Client: What is the target?

Consultant: It is a bacterial protein containing an AMP-binding enzyme C-terminal domain, and the sequence may cover just that domain.

Client: And the site?

Consultant: It combines loops with a helix near the target's C-terminus, mixing charged and nonpolar side chains. Every structure and effect on binding I describe comes from computation, not experiment.

Client: The binder is a nanobody, and I number both chains sequentially, without an antibody scheme.

The target reads: MGDVAYRDPEGFYYICDRSVDMVISGGVNIYPAEIEAVLHEHPAVADAAVVGVPDDEWGESVKAVIQLRTGAMATSEELIQFCADRLAGYKKPRSIDFVEELPRDAAGKLLKRAIREPYWAGAGRLI

The starting binder reads: EVQLVESGGGLVQAGGSLRLSCVASGITGSLKFVAWYRQPPGNERDWVATIWSSTVIYADSVKGRFTVSRDNAKNTLYLQMNSLEPEDTATYYCWDWERKIWGQGTLVTVSS

Predicted complex (target, then binder):
């Protein structure tokens, strides 16, 4: 594992010497795309982003940031279990935040730095 | 060319209020994914708040005292700062996540 967090010259947190779209939890490499694909199978999920966030026990842990379909309901526990039933246990999200819209650029690509920044700057969780 | 211009900074007494503005010019579309940062004198730039379309997330140090709002018709982002403390003294910057540009900053000084 490289440095867990580091400010770039523009003042943003990032993880040195690794892909920004990879989570290292307890020394194990986890790739968000696999988890995102599973979450998109859930009938209540309109959109999903998976990022690593700071974790005292694991170094970092898997967090899913979820946009629910209009009028749909799902709890964090329900979505975590949905992943646990379909993925190796260490890959499941350890926490979930719900948002009304995920940040994507004009090409539809997730702006992962915008999603991670509040967590690595000490925000805790999104409201 | 795209520019972000902050304004509204100045000298204010502890306990006072200020409203900062960040006006975007030269953009196509709107300010959807933006943030406020601040840089205290002699320190690194710190995150203050992030705006994701309709969702706003605040740093713990400003939660309950600062409020972010946006006027898409004017391409303007606002930071309402209440109950200001000397520790809030900093140059305040807006940042556009999508276009990766900083504003020039506006200085806020909170005197005791």
């Amino acid at each position: 594992m490289g440095d867990v967090a580091y400010r770039d010259p523009e003042g943003f947190y990032y993880i040195c010497d690794r892909s920004v779209d990879m989570v290292i939890s307890g020394g194990v490499n986890i790739y968000p795309a696999e988890i995102e694909a599973v979450l998109h199978e859930h009938p209540a999920v309109a959109d999903a982003a998976v990022v690593g966030v700071p974790d005292d026990e694991w170094g970092e842990s898997v967090k899913a940031v979820i946009q629910l379909r209009t009028g749909a309901m799902a709890t964090s526990e329900e979505l975590i279990q949905f992943c646990a039933d379909r993925l190796a246990g260490y890959k499941k999200p350890r926490s979930i935040d719900f948002v009304e819209e995920l940040p994507r650029d004009a090409a539809g690509k997730l702006l992962k730095r915008a999603i991670r920044e509040p967590y690595w700057a000490g925000a805790g969780r999104l409201i | 060319e795209v520019q972000l211009v902050e304004s509204g900074g100045g000298l204010v007494q502890a306990g006072g209020s200020l409203r900062l503005s960040c006006v975007a010019s030269g953009i196509t579309g709107s300010l959807k994914f933006v943030a406020w940062y601040r840089q205290p004198p002699g320190n690194e730039r710190d995150w203050v708040a992030t705006i994701w379309s309709s969702t706003v997330i605040y740093a713990d140090s400003v939660k309950g005292r600062f409020t972010v709002s946006r006027d898409n018709a004017k391409n303007t982002l606002y930071l309402q700062m209440n109950s200001l403390e000397p520790e809030d003294t900093a140059t305040y910057y807006c940042w556009d996540w999508e276009r990766k540009i900083w504003g020039q900053g506006t200085l806020v000084t909170v005197s005791s």

Each mutant is made from the best design so far, the parent, and compared with it. I'd welcome your opinion on whether S54→N, in CDR2, pushes affinity up or down.

Consultant: Neither direction, the prediction suggests. Serine and asparagine are both small and polar, and each hydrogen-bonds to the target's E100. An added hydrogen bond from the binder's W102 to the backbone of the target's E10 brings no clear benefit, so the parent stays.

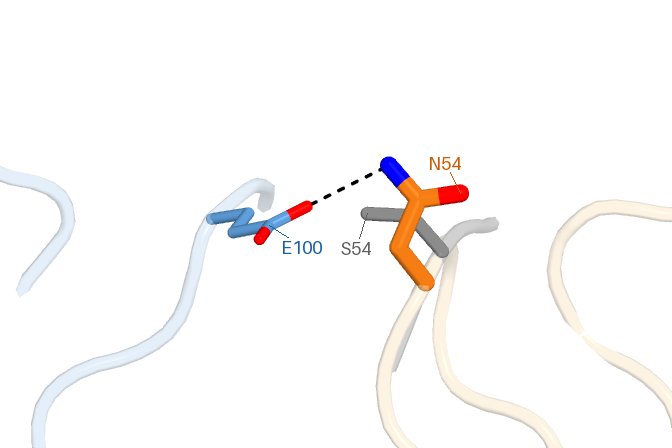
S54→N beside the target's E100, with the old side chain gray, the new one orange and target residues blue. Dashes in these pictures mark polar contacts in a single prediction; the text follows the consensus of the predictions, so the two can differ.

Client: Could you estimate whether F33→D with W52→V strengthens, weakens or preserves binding?

Consultant: Weakens it greatly, by this estimate. In the parent, F33 in CDR1 rests on the target's L102 and P103, while W52 in CDR2 covers V99, P103, I115 and L126. The mutant has no reliable docked arrangement. A carboxylate may be unwelcome on this nonpolar patch near the target's acidic E101, but I cannot separate that from shrinking W52.

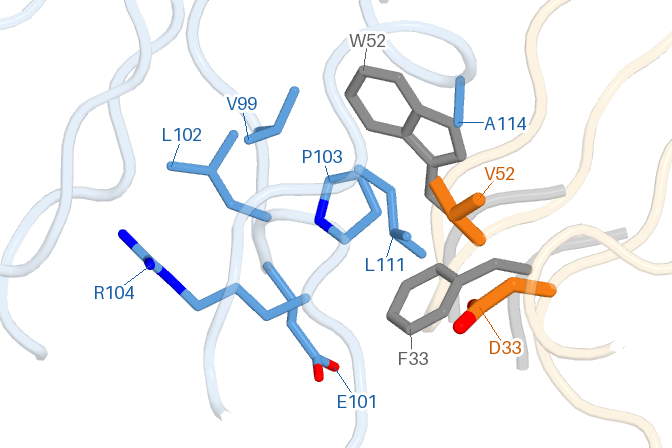
F33→D and W52→V laid onto the parent's pose, near the target's V99, E101, L102 and P103.

Client: What happens when the binder carries F33→L and I57→L?

Consultant: Predicted binding deteriorates. L33 keeps the target's P103 but trades L102 for L111, and position 57, in CDR2, moves from the target's L126 to P118. The binder shifts: its W52 gains a hydrogen bond to the E101 backbone but leaves V99 and I115, and its framework W47 leaves A123. Both mutations stay hydrophobic, so shape may be the issue.

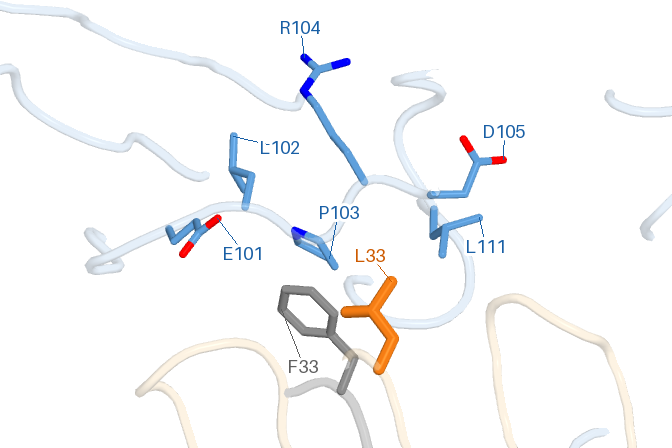
F33→L near the target's L102, P103 and L111.

Client: Does W97→M, in CDR3, impair binding?

Consultant: Yes, binding is predicted to suffer. Tryptophan spreads across the target's F12, R113, A114 and E117, whereas methionine reaches only A114. The binder's W47 also loses A123. New links from the binder's W52 to the E101 backbone and from its K100 to the target's D105 don't compensate. I infer that this helix face suits a broad ring better than a flexible chain.

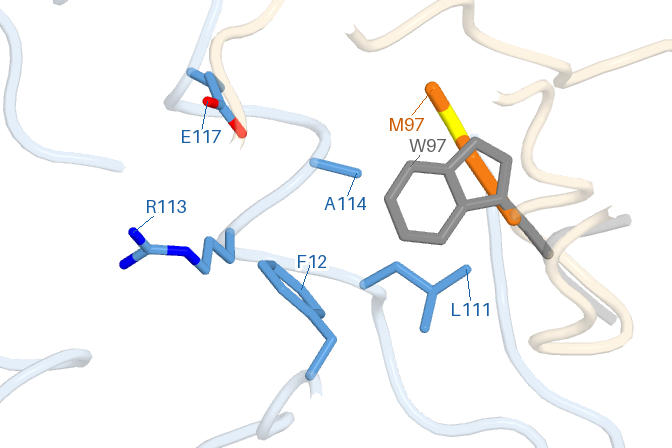
W97→M beside the target's F12, R113, A114 and E117.

Client: I'm planning to introduce K32→R and F33→Y in CDR1. What happens to binding?

Consultant: Predicted binding increases, and this mutant becomes the parent. K32 has a salt bridge to the target's E101, while R32 only grazes R104. Y33 now hydrogen-bonds to E101 and lies against P103 and L111, where phenylalanine touches L102 and P103. The binder's W47 loses A123. Tyrosine plausibly suits a nonpolar patch with an acidic rim, though the gain belongs to the pair.

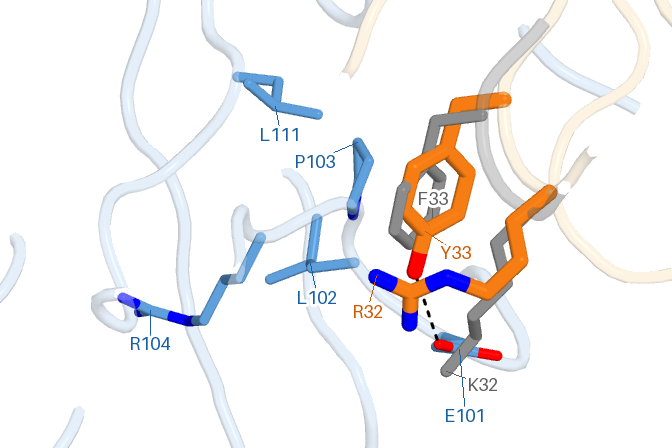
K32→R and F33→Y near the target's E101, P103, R104 and L111.

Client: In your opinion, does I57→Y push affinity up or down?

Consultant: Down, and steeply, in the prediction. The parent's I57 nestles against the target's P118 and L126, but with tyrosine no trustworthy complex emerges. A large ring tipped with a hydroxyl may be hard to accommodate in this nonpolar spot, though there are no new contacts to check that against.

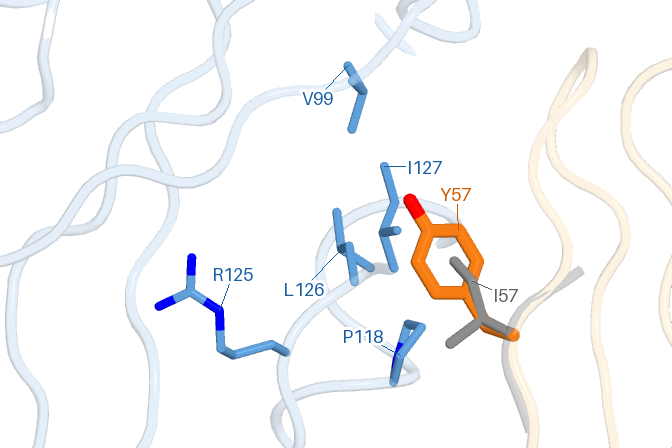
I57→Y laid onto the parent's pose, near the target's P118 and L126.

Client: What is your best estimate for W52→F together with S53→G?

Consultant: Binding is preserved, by this estimate, and the parent stays. W52 hydrogen-bonds to the target's E101 backbone and touches P103, I115 and L126; phenylalanine retains only P103. S53, also in CDR2, hydrogen-bonds to E101, which glycine merely brushes. The contacts don't explain why so much can go at no apparent cost.

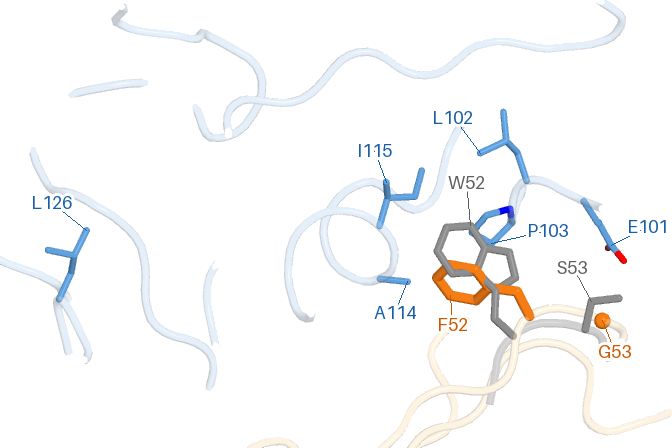
W52→F and S53→G near the target's E101, P103, I115 and L126.

Client: What happens to binding with Y33→L and S53→R?

Consultant: It is predicted to deteriorate badly. Leucine keeps the target's P103 and L111 and adds A114, but cannot supply tyrosine's hydrogen bond to E101. Arginine replaces serine's hydrogen bond to E101 with a salt bridge. The binder repositions, its W52 meeting E101 and leaving I115. A new charge pair evidently need not make up for a disturbed fit.

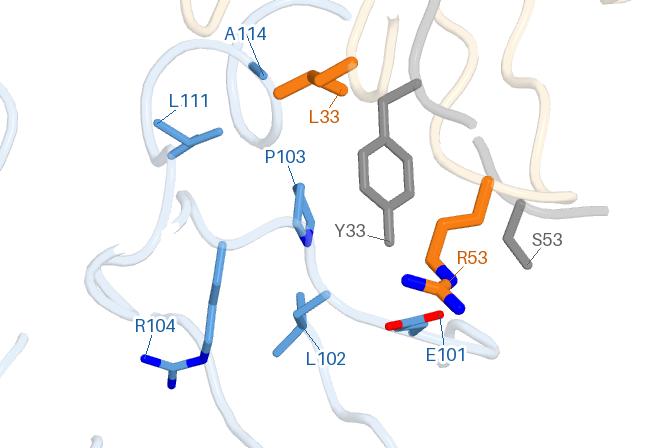
Y33→L and S53→R near the target's E101, P103, L111 and A114.

Client: Does Y33→G impair binding?

Consultant: Yes, severely, according to the prediction. Without a side chain, position 33 loses the hydrogen bond to the target's E101 and the contacts with P103 and L111, and holds nothing steadily. The binder's W52 also loses I115. That points to tyrosine as an anchor, although glycine may loosen the loop too.

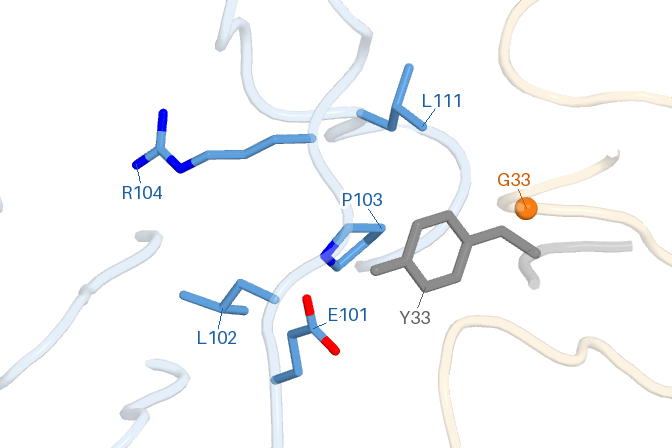
Y33→G beside the target's E101, P103 and L111.

Client: Suppose I introduce W97→Y. What happens?

Consultant: Predicted binding stays put, as does the parent. Of tryptophan's contacts with the target's R113, A114 and E117, tyrosine keeps the first two, and the binder's E98 picks up the target's D105. Set beside the methionine mutant, this suggests that a flat aromatic face matters more than which ring supplies it.

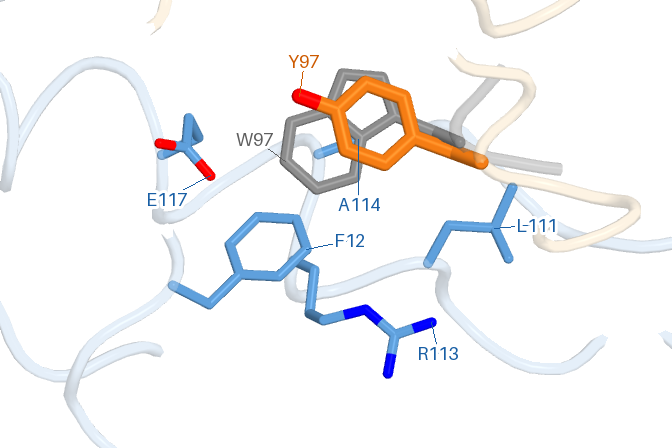
W97→Y beside the target's R113, A114 and E117.

Client: Would Y33→L alone push affinity up or down?

Consultant: Down, the model indicates. Leucine again touches the target's P103, L111 and A114 without bonding to E101, the binder shifts, and its W52 leaves I115. Nonpolar contact alone seems unable to replace tyrosine. The drop is smaller than with S53→R included, which suggests arginine adds a cost in that pairing despite its salt bridge.

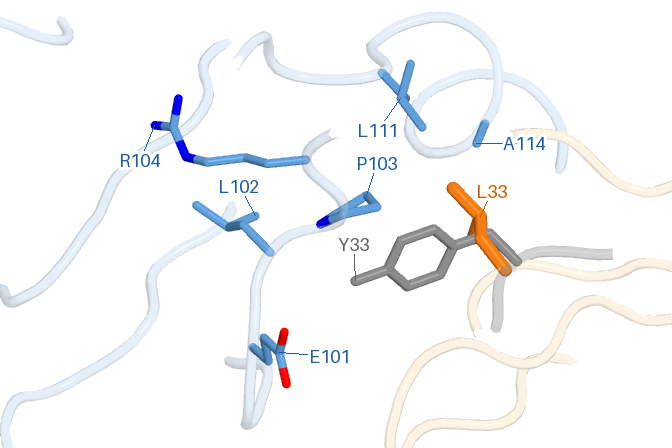
Y33→L near the target's E101, P103, L111 and A114.

Client: Do Y33→F and I57→V together strengthen, weaken or preserve binding?

Consultant: They weaken it, by this estimate. Phenylalanine keeps the target's P103 but loses L111 and the hydrogen bond to E101, although the binder's R32 gains a salt bridge to E101. Valine keeps isoleucine's contacts with the target's P118 and L126. I suspect the missing hydroxyl, but the smaller valine could contribute.

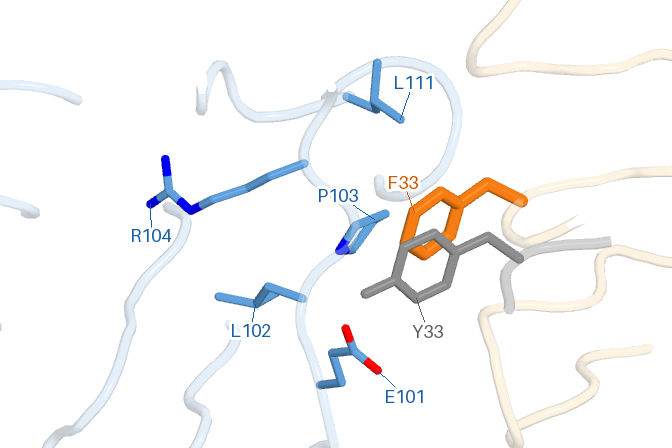
Y33→F near the target's E101, P103 and L111.

Client: What happens when the binder carries W52→I?

Consultant: Predicted binding improves, making this mutant the new parent. Isoleucine sits against the target's E101 and P103, giving up tryptophan's hydrogen bond to the E101 backbone and its reach to I115 and L126. The contacts alone don't explain the gain. Perhaps a compact hydrophobe fits this loop more comfortably; the valine mutant is no fair test of that, since it also carries F33→D.

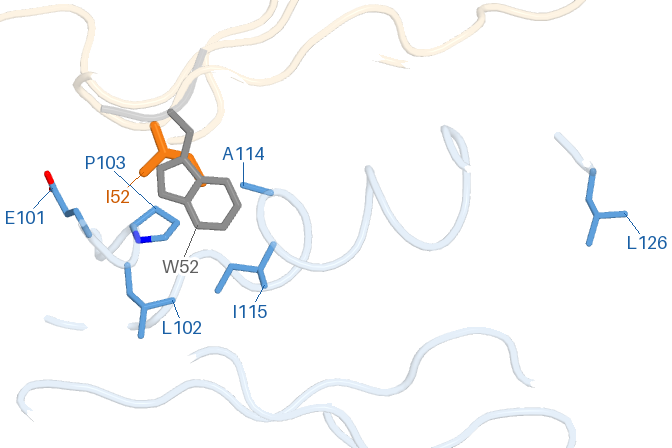
W52→I near the target's E101, P103, I115 and L126.

Client: Does Y33→K impair binding?

Consultant: Yes, the predicted loss is large. Tyrosine engages the target's E101, P103 and L111, while the lysine mutant finds no dependable placement. Lysine could in principle pair with E101, but it probably covers the nonpolar patch poorly and brings a charge that is costly to bury.

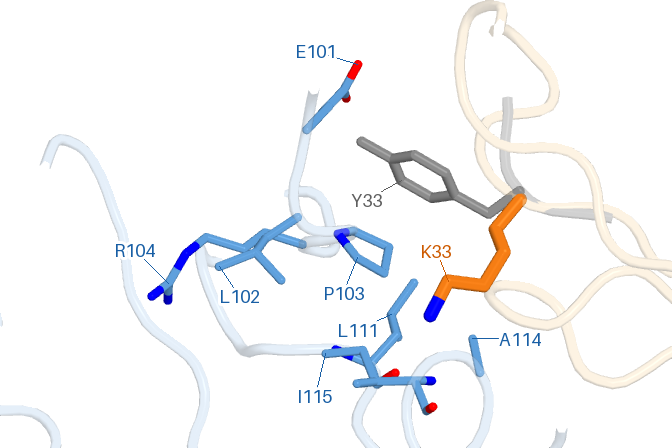
Y33→K laid onto the parent's pose, near the target's E101, P103 and L111.

Client: And if I introduce Y33→T?

Consultant: Predicted binding decreases. Threonine still touches the target's P103 and L111, but the hydrogen bond to E101 disappears and the binder settles differently. Its R32 gains a salt bridge to E101 and its E98 a hydrogen bond to the target's A106 backbone, without making up the difference. A hydroxyl apparently needs tyrosine's reach to be useful here.

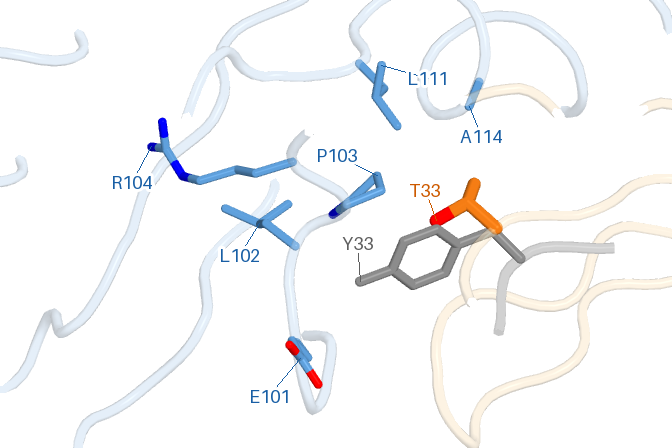
Y33→T near the target's E101, P103 and L111.

Client: I'd welcome your opinion on whether I57→F with W97→Y pushes affinity up or down.

Consultant: Neither direction, it seems from the prediction, so the parent stays. Phenylalanine touches the target's P118 as isoleucine does, and Y97 again keeps R113 and A114 while losing E117. Position 57 can therefore take a ring in this setting. The trouble with I57→Y might lie in its hydroxyl, or in the bulky W52 of that parent.

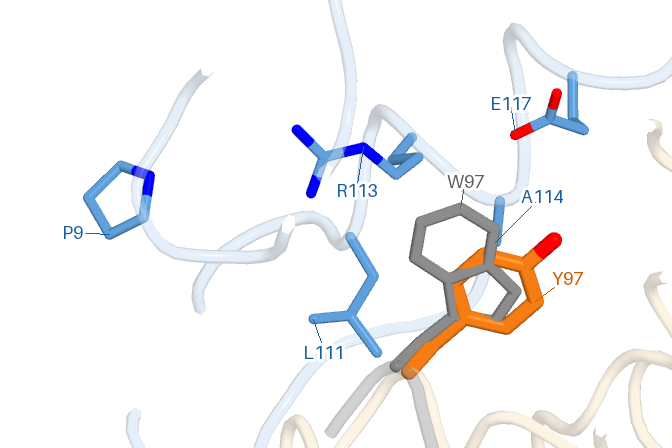
W97→Y against the target's R113, A114 and E117.

Client: Which design is best overall?

Consultant: The one carrying K32→R, F33→Y and W52→I. It is predicted to bind far better than the start, with moderate confidence in the modelled interface.

Its sequence is: EVQLVESGGGLVQAGGSLRLSCVASGITGSLRYVAWYRQPPGNERDWVATIISSTVIYADSVKGRFTVSRDNAKNTLYLQMNSLEPEDTATYYCWDWERKIWGQGTLVTVSS

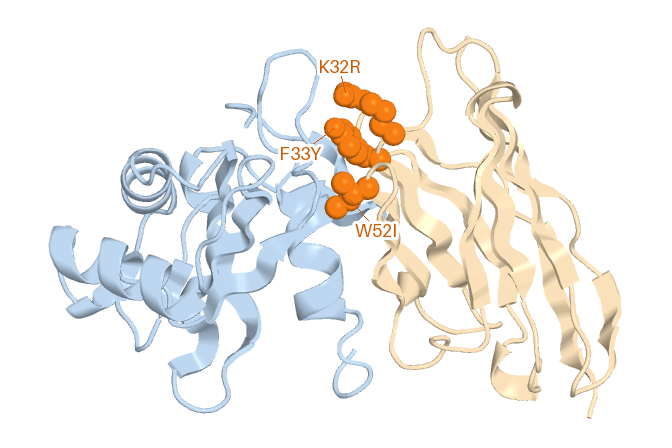
The whole final complex, with the target pale blue, the binder pale orange and side chains that differ from the start as orange spheres.

Client: So what does this target want from a binder?

Consultant: On the target's loop, the predictions favor tyrosine at binder position 33, covering P103 and L111 while hydrogen-bonding to E101. Beside it they favor compact, hydrophobic isoleucine at 52. S53 also bonds to E101, though that bond appears dispensable, and serine or asparagine serves at 54. R32 bonds to the target's R104 backbone in the final model, but its own contribution is never isolated.

Along the target's helix, they favor an aromatic at binder position 97, tryptophan or tyrosine, over R113 and A114, and a nonpolar side chain such as isoleucine at 57 against P118. The binder's framework helps too, with Y37 hydrogen-bonding to E117 and W47 lying across E117, P118 and A121, though neither is varied.

The predictions argue against charged, small or aliphatic replacements at 33, methionine at 97, tyrosine at 57 and, more tentatively, arginine at 53. They reward a well-fitting side chain more consistently than an extra salt bridge.